The binder covers a surface of rubrerythrin family protein, from an unclassified Bacillus, where a tyrosine-rich N-terminal stretch lies beside a helical patch of nonpolar side chains with a polar rim. Every structure and every shift in binding described here comes from computation, with nothing measured.

Target: MYSYQHPNYYYDYYRQVDPQLEADIEKAINLKYNAINCLAQLSQQAPDNATKVVINEIREDDIKHYQAFQQIYRILTGKTLDAKITQVCGKTFKQGIEGSFIGEQYDSRFYLKIADSATNQTVKNIFYRAAIEDGIHANWFLYYMIKNK

Starting design: MSRLERELEEFFEEVKEENGDDVDLFDLILDVIDVTPPVEIEESSDDDSSEESRNRLITKLLLIFLALPDFVRKNPNATLEEFKEEVMRVVASV

Modelled complex:
Amino acid sequence: MYSYQHPNYYYDYYRQVDPQLEADIEKAINLKYNAINCLAQLSQQAPDNATKVVINEIREDDIKHYQAFQQIYRILTGKTLDAKITQVCGKTFKQGIEGSFIGEQYDSRFYLKIADSATNQTVKNIFYRAAIEDGIHANWFLYYMIKNK
Amino acid sequence: MSRLERELEEFFEEVKEENGDDVDLFDLILDVIDVTPPVEIEESSDDDSSEESRNRLITKLLLIFLALPDFVRKNPNATLEEFKEEVMRVVASV
């Protein structure tokens, strides 16, 4: 009976998202997009295969976070963000692991902020999990910083 | 069978008629998510755009979303029918 075509005004009922939350999710998407790009470069710079495997696993986790954040954004706003590469990656493995450590620390804290401000419990849980996983990633990068001093 | 399940059946029939099995399942996930809001809003009672109803809808969509990308990544050779079966299973579970 009801036409499936042109359901845009129905989306307005559930897309009334807090503008600050919307902006924070946009930032989260861009941060992950750029991290994924730089982790690909870091993987190529890895000093051995065991290190490369761990970096690739971290990158796969970040891809999952990126996809989750884009789908949350789509559900809440009806849009998909056209993420841009804006981060300059470290030129050496040492510079890259340091940058990745700092980035994962920032991202973990930022996602806790997003989770605290979200009102939907499933959105909160997604960001809490991402925050914990980025903390684990930061531990790996700290290890590599120490190992490669 | 829920109204959503019927609409999704019709949606998948349309996809098959238009594309056969030549479809990117990751792109299709977005279309599946987009089918749900009109159906759920129409089935709600009068003035049932309350924050509680909205949050329930958002939660349902998020749960479907969490399951579907993982399925597609783990099953890169999945057919349209196999993907449809997973969608129906997930929808029934929420």

The 94-residue minibinder makes contact through its second and third helices. Helix 2 meets target Y4, Y10, Y11, Y13 and Y14 and reaches across to R74. Helix 3 lays I58, L61, L62 and L66 over target I72, I75, L76 and I126, while its N55 and T59 hydrogen-bond to target N120. All mutations are in the binder, and each step is made on the running best and compared with it.

The first step combines I41R, L57R and L62I, and it scores below the starting design. In that design, I41 rests on target Y10 and Y13, L57 on Y14, and L62 on I72, I75 and T122. The variant has no reliable pose. Putting charge at nonpolar contacts may be the cost, though the mutations cannot be judged separately.

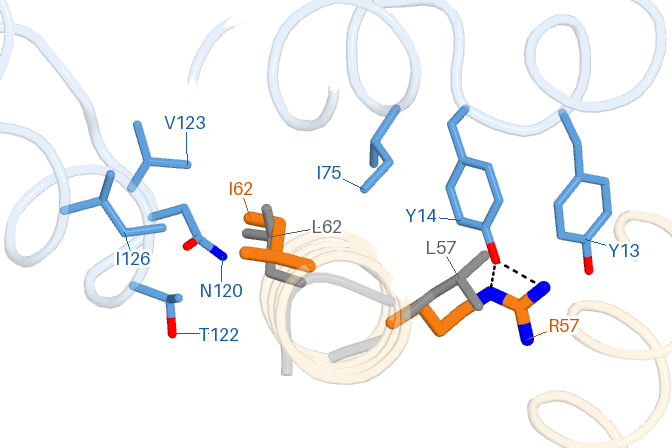
L62I and L57R near target Y13, Y14, I75 and T122, with old side chains gray, new ones orange and target residues blue. Dashes in these pictures mark polar contacts in a single prediction; a bond that most other predictions lack is treated as absent in the text.

D34Y, P38W and R54S together are predicted to weaken binding. Binder D34 normally forms a salt bridge with target R74 and a backbone hydrogen bond with Y11, R54 hydrogen-bonds to the backbone of target Y14 and Q16, and P38 only grazes Y4 and Y10. Lost polar pairing or added bulk could explain why the placement becomes uncertain.

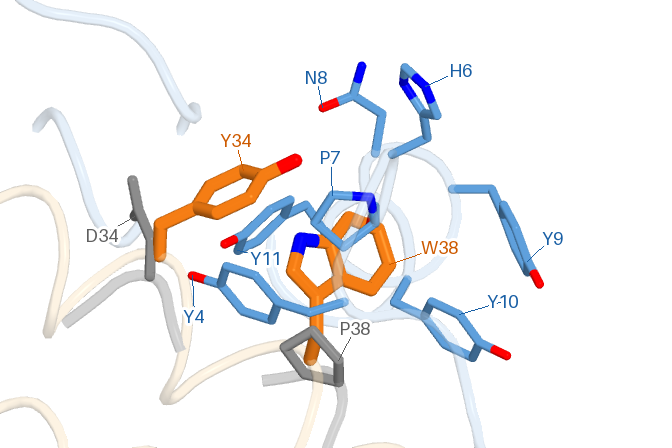
D34Y and P38W, overlaid on the earlier pose, near target Y4, P7, Y10 and Y11.

N19V, in helix 1, scores below the running best. The asparagine has no lasting contact with the target, yet the variant cannot be placed with confidence. The contacts do not explain this.

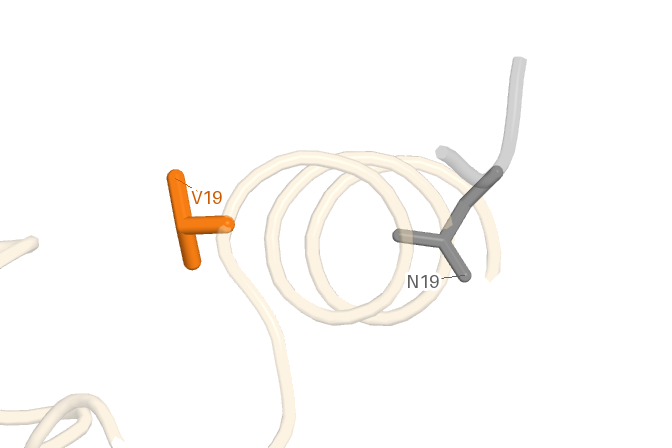
N19V overlaid on the earlier pose, with no target residue close enough to draw.

With E43D the score is essentially unchanged. Neither acid engages the target from this helix 2 position, although binder I41 loses touch with target Y13. The starting design remains the running best.

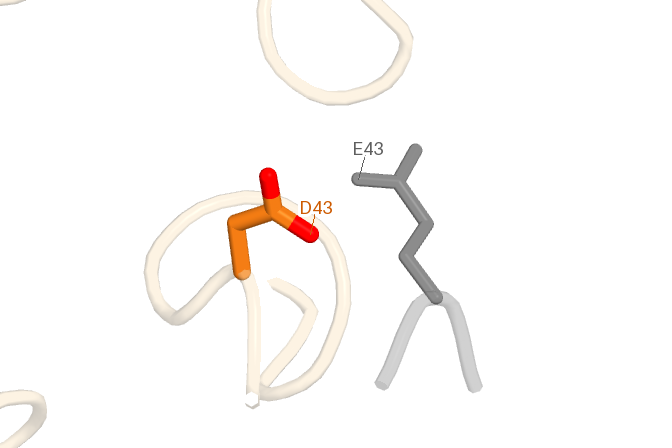
E43D, with the old binder overlaid on the new pose and no target residue in range.

The next step, K16R with D31L and T36V, is predicted to strengthen binding. Binder positions 16 and 36 stay out of contact, but L31 in helix 2 lies against target Y2, where the aspartate had no steady partner. Leucine suits an aromatic ring and is a plausible source of the gain, though it is not tested alone. All three mutations are carried forward.

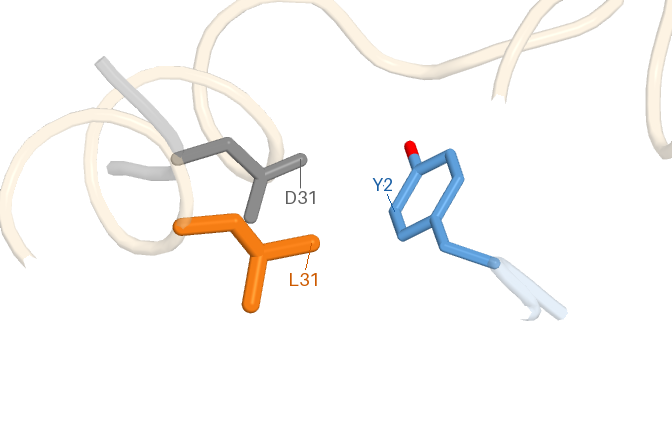
D31L beside target Y2.

V35F scores far below the new running best. The valine, in helix 2, only brushes target Y4, and with phenylalanine no dependable pose emerges. A light contact need not mean spare room, and the ring may be too large here.

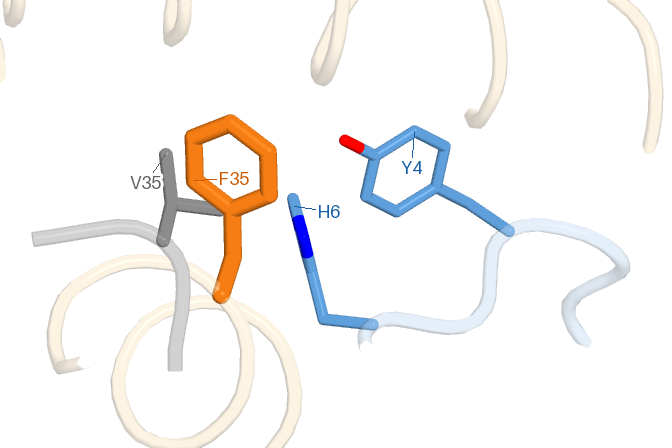
V35F overlaid on the earlier pose, near target Y4 and H6.

L30E, also in helix 2, scores above the running best. The leucine merely leans on target R74, whereas the glutamate forms a salt bridge with it, a better match for a positive charge. Binder D34 gives up its own bridge to R74, while P37 and L61 gain contact with target Y14, and F65 with R74. The improvement may therefore reflect both the new pairing and the adjusted packing. E30 is kept.

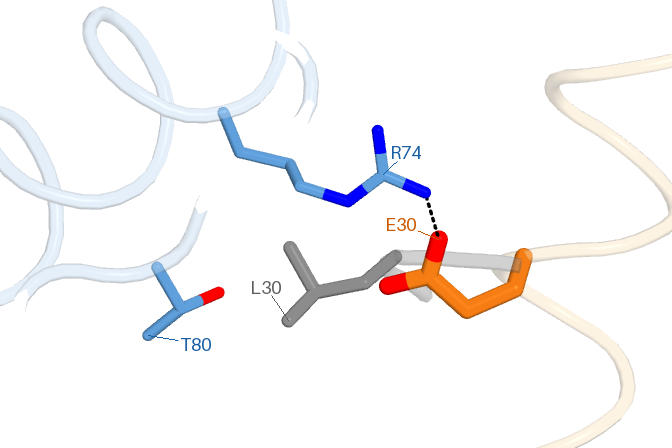
L30E with target R74 and T80.

L57S is predicted to weaken binding. From helix 3, the leucine covers target Y13 and Y14, and the small, polar serine holds on to neither. The binder shifts, with D34 regaining its bridge to target R74 but F65 leaving Q71 and R74. The loss of nonpolar cover for the tyrosines is a likely cause.

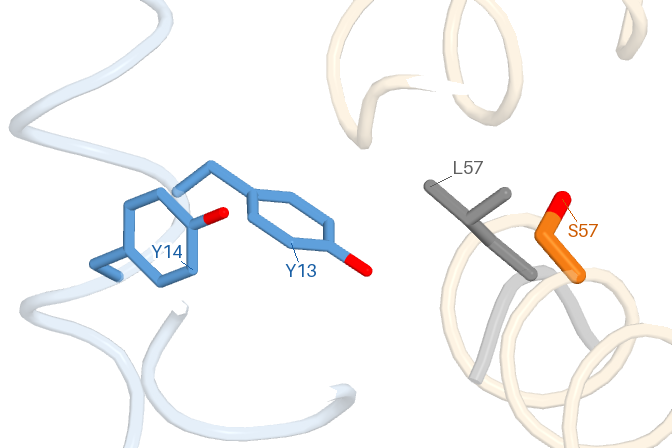
L57S beside target Y13 and Y14.

Combining I58P, L61R and L62I drops the design far below the running best. These helix 3 residues sit on the nonpolar patch, I58 on target L76, L61 on Y14 and I75, and L62 on I72, I75 and T122. The variant lacks a trustworthy pose. Proline could disrupt the helix and arginine could bury a charge, but neither effect is isolated.

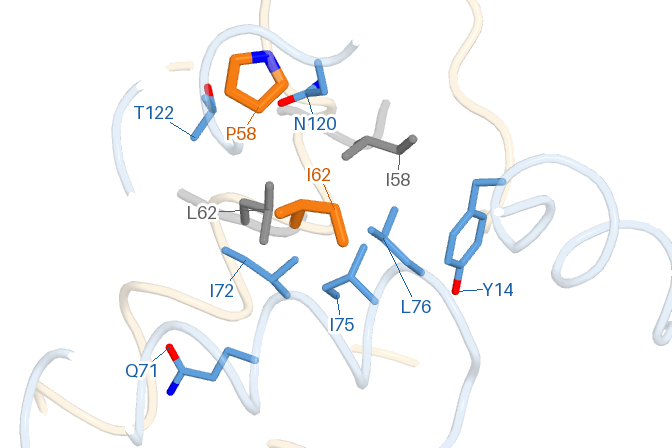
L62I and I58P overlaid on the earlier pose, near target I72, I75, L76 and T122.

For L57F, T59V and L66M, the prediction is much weaker binding. Binder L57 lies on target Y13 and Y14, T59 hydrogen-bonds to N120, and L66 touches A68 and I126. Valine lacks threonine's hydroxyl, and the other mutations reshape nonpolar contacts. Any of them might contribute to the unresolved pose.

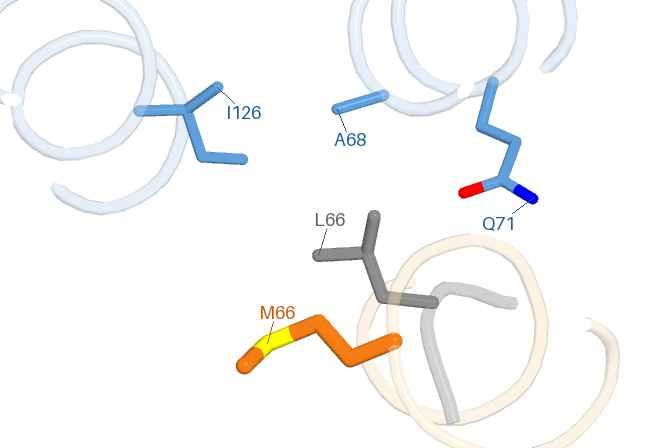
L66M overlaid on the earlier pose, near target A68, Q71 and I126.

A step with E18N, P38E and N55D scores below the running best. Binder position 18 stays clear of the target. P38 sits against target H6 and Y10, whereas E38 just skims N8 and Y10. D55 still hydrogen-bonds to target N120, but loses the asparagine's backbone bond and packing there. The pose moves and binder P37 and L61 leave target Y14, so looser packing on the tyrosines may be part of the cost.

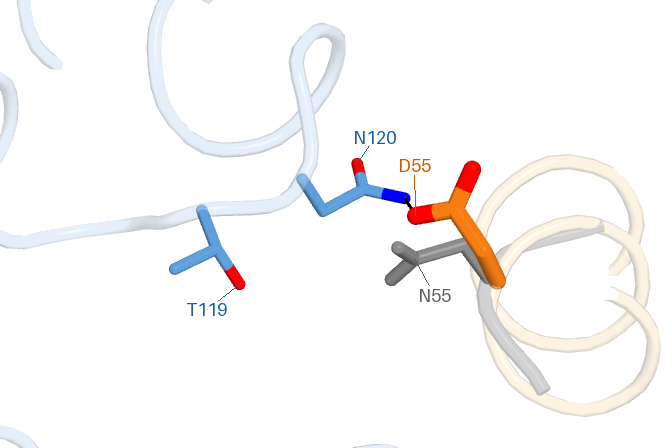
N55D with target T119 and N120.

N19V, now made on the design carrying E30 and L31, scores far below it. Again the asparagine is away from the interface, and again the variant's position is uncertain. Valine may disturb the binder's own fold near the end of helix 1, though this is conjecture.

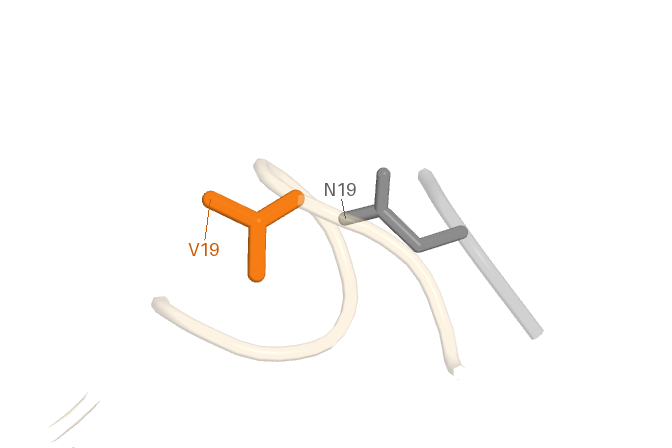
N19V overlaid on the earlier pose, with no target residue near enough to show.

Together, E7D, P38E and T59V are predicted to weaken binding sharply. Binder E7 has no regular target partner, but P38 contacts target H6 and Y10, and T59 bonds to N120. No credible pose results. Both variants containing T59V fare very poorly, which fits a role for the hydroxyl without establishing one.

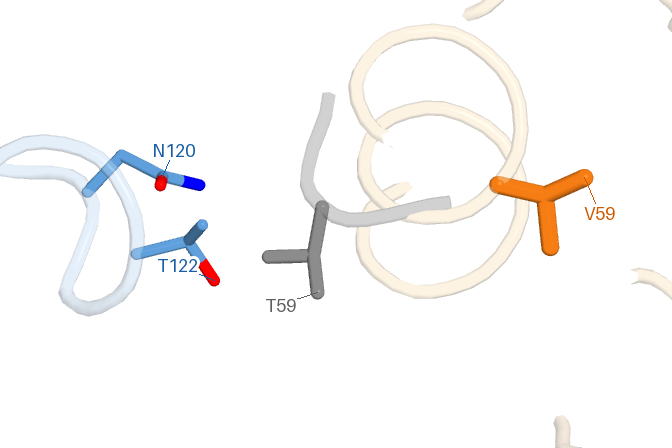
T59V overlaid on the earlier pose, near target N120 and T122.

F71Y scores about level with the running best. Neither ring at this helix 3 position makes a sustained target contact. Elsewhere, binder E14 picks up target Y2 to no evident benefit, and the mutation is set aside.

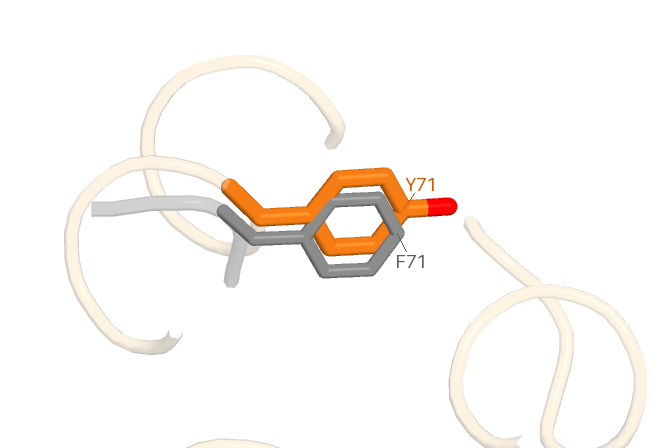
F71Y, with no target residue close enough to draw.

The combination of P38E, I41S and L62F scores far below the running best, and its pose is unreliable. The first two mutations put polar groups where the binder meets target H6, Y10 and Y13. The third brings a large ring to the site formed by target I72, I75 and T122. Lost packing and crowding are both possible causes.

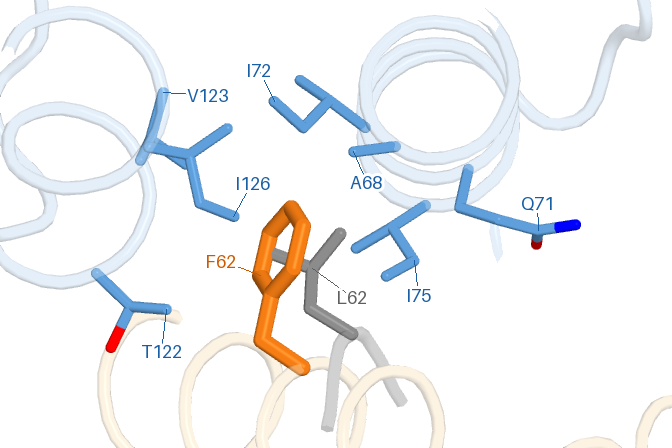
L62F among target A68, I72, I75, T122 and I126.

S53A, P69S and F71Y, all in helix 3, are predicted to strengthen binding greatly. Binder S53 and P69 only graze target Y13 and Q71 respectively, and none of the new side chains keeps a target contact. Instead the pose shifts. Binder F26 reaches target Q67, I58 gains I75 and D34 bridges to R74 again, while contacts with target Y11, Y13 and Y14 fall away. Alanine favors helix and removing proline frees the backbone, so the binder may seat itself better. F71Y alone made little difference, but the shares of the three are unknown. All are carried forward.

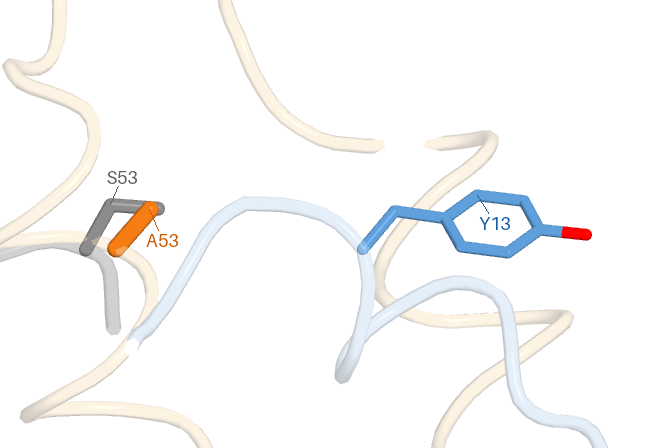
S53A near target Y13.

F65L scores far below this running best. The phenylalanine in helix 3 spans target Q67, A68 and Q71, while the leucine touches Q71 and I75. As the binder moves, N55 loses its backbone hydrogen bond to target N120, I58 leaves N120 and L62 leaves V123. The broad ring probably braces the helix in a way leucine cannot.

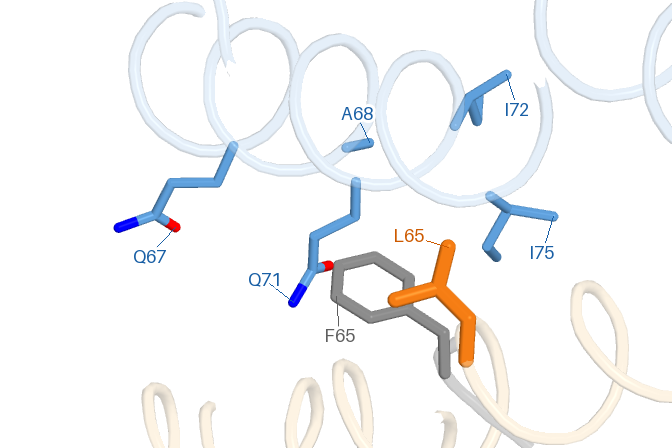
F65L among target Q67, A68, Q71, I72 and I75.

The best design overall carries K16R, L30E, D31L, T36V, S53A, P69S and F71Y. It scores far above the start, and its interface is predicted with confidence.

Final design: MSRLERELEEFFEEVREENGDDVDLFDLIELVIDVVPPVEIEESSDDDSSEEARNRLITKLLLIFLALSDYVRKNPNATLEEFKEEVMRVVASV

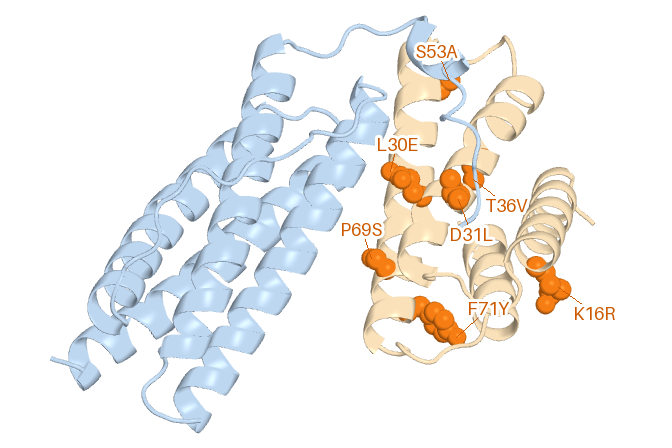
The final complex, with the target pale blue, the binder pale orange and side chains that differ from the start as orange spheres.

For this target, the predictions favor an aliphatic center, with binder I58, L61, L62 and L66 covering target I72, I75, L76, V123 and I126, and an aromatic F65 across target Q67, A68 and Q71. At the rim, they favor an acid at binder position 30 facing target R74, joined by D34, and they keep the neutral hydrogen-bonding pair N55 and T59 at target N120. The tyrosine stretch appears to suit nonpolar partners, with binder L31, P37 and I41 finally resting on target Y4, Y11 and Y10.

Single mutations argue against a large ring at binder position 35, serine at 57, leucine at 65 and valine at 19. Grouped mutations suggest, less firmly, avoiding charge or proline in the nonpolar center, reshaping L62, or removing the T59 hydroxyl. Positions with little or no target contact also deserve attention, since the largest predicted gain comes from a group of them.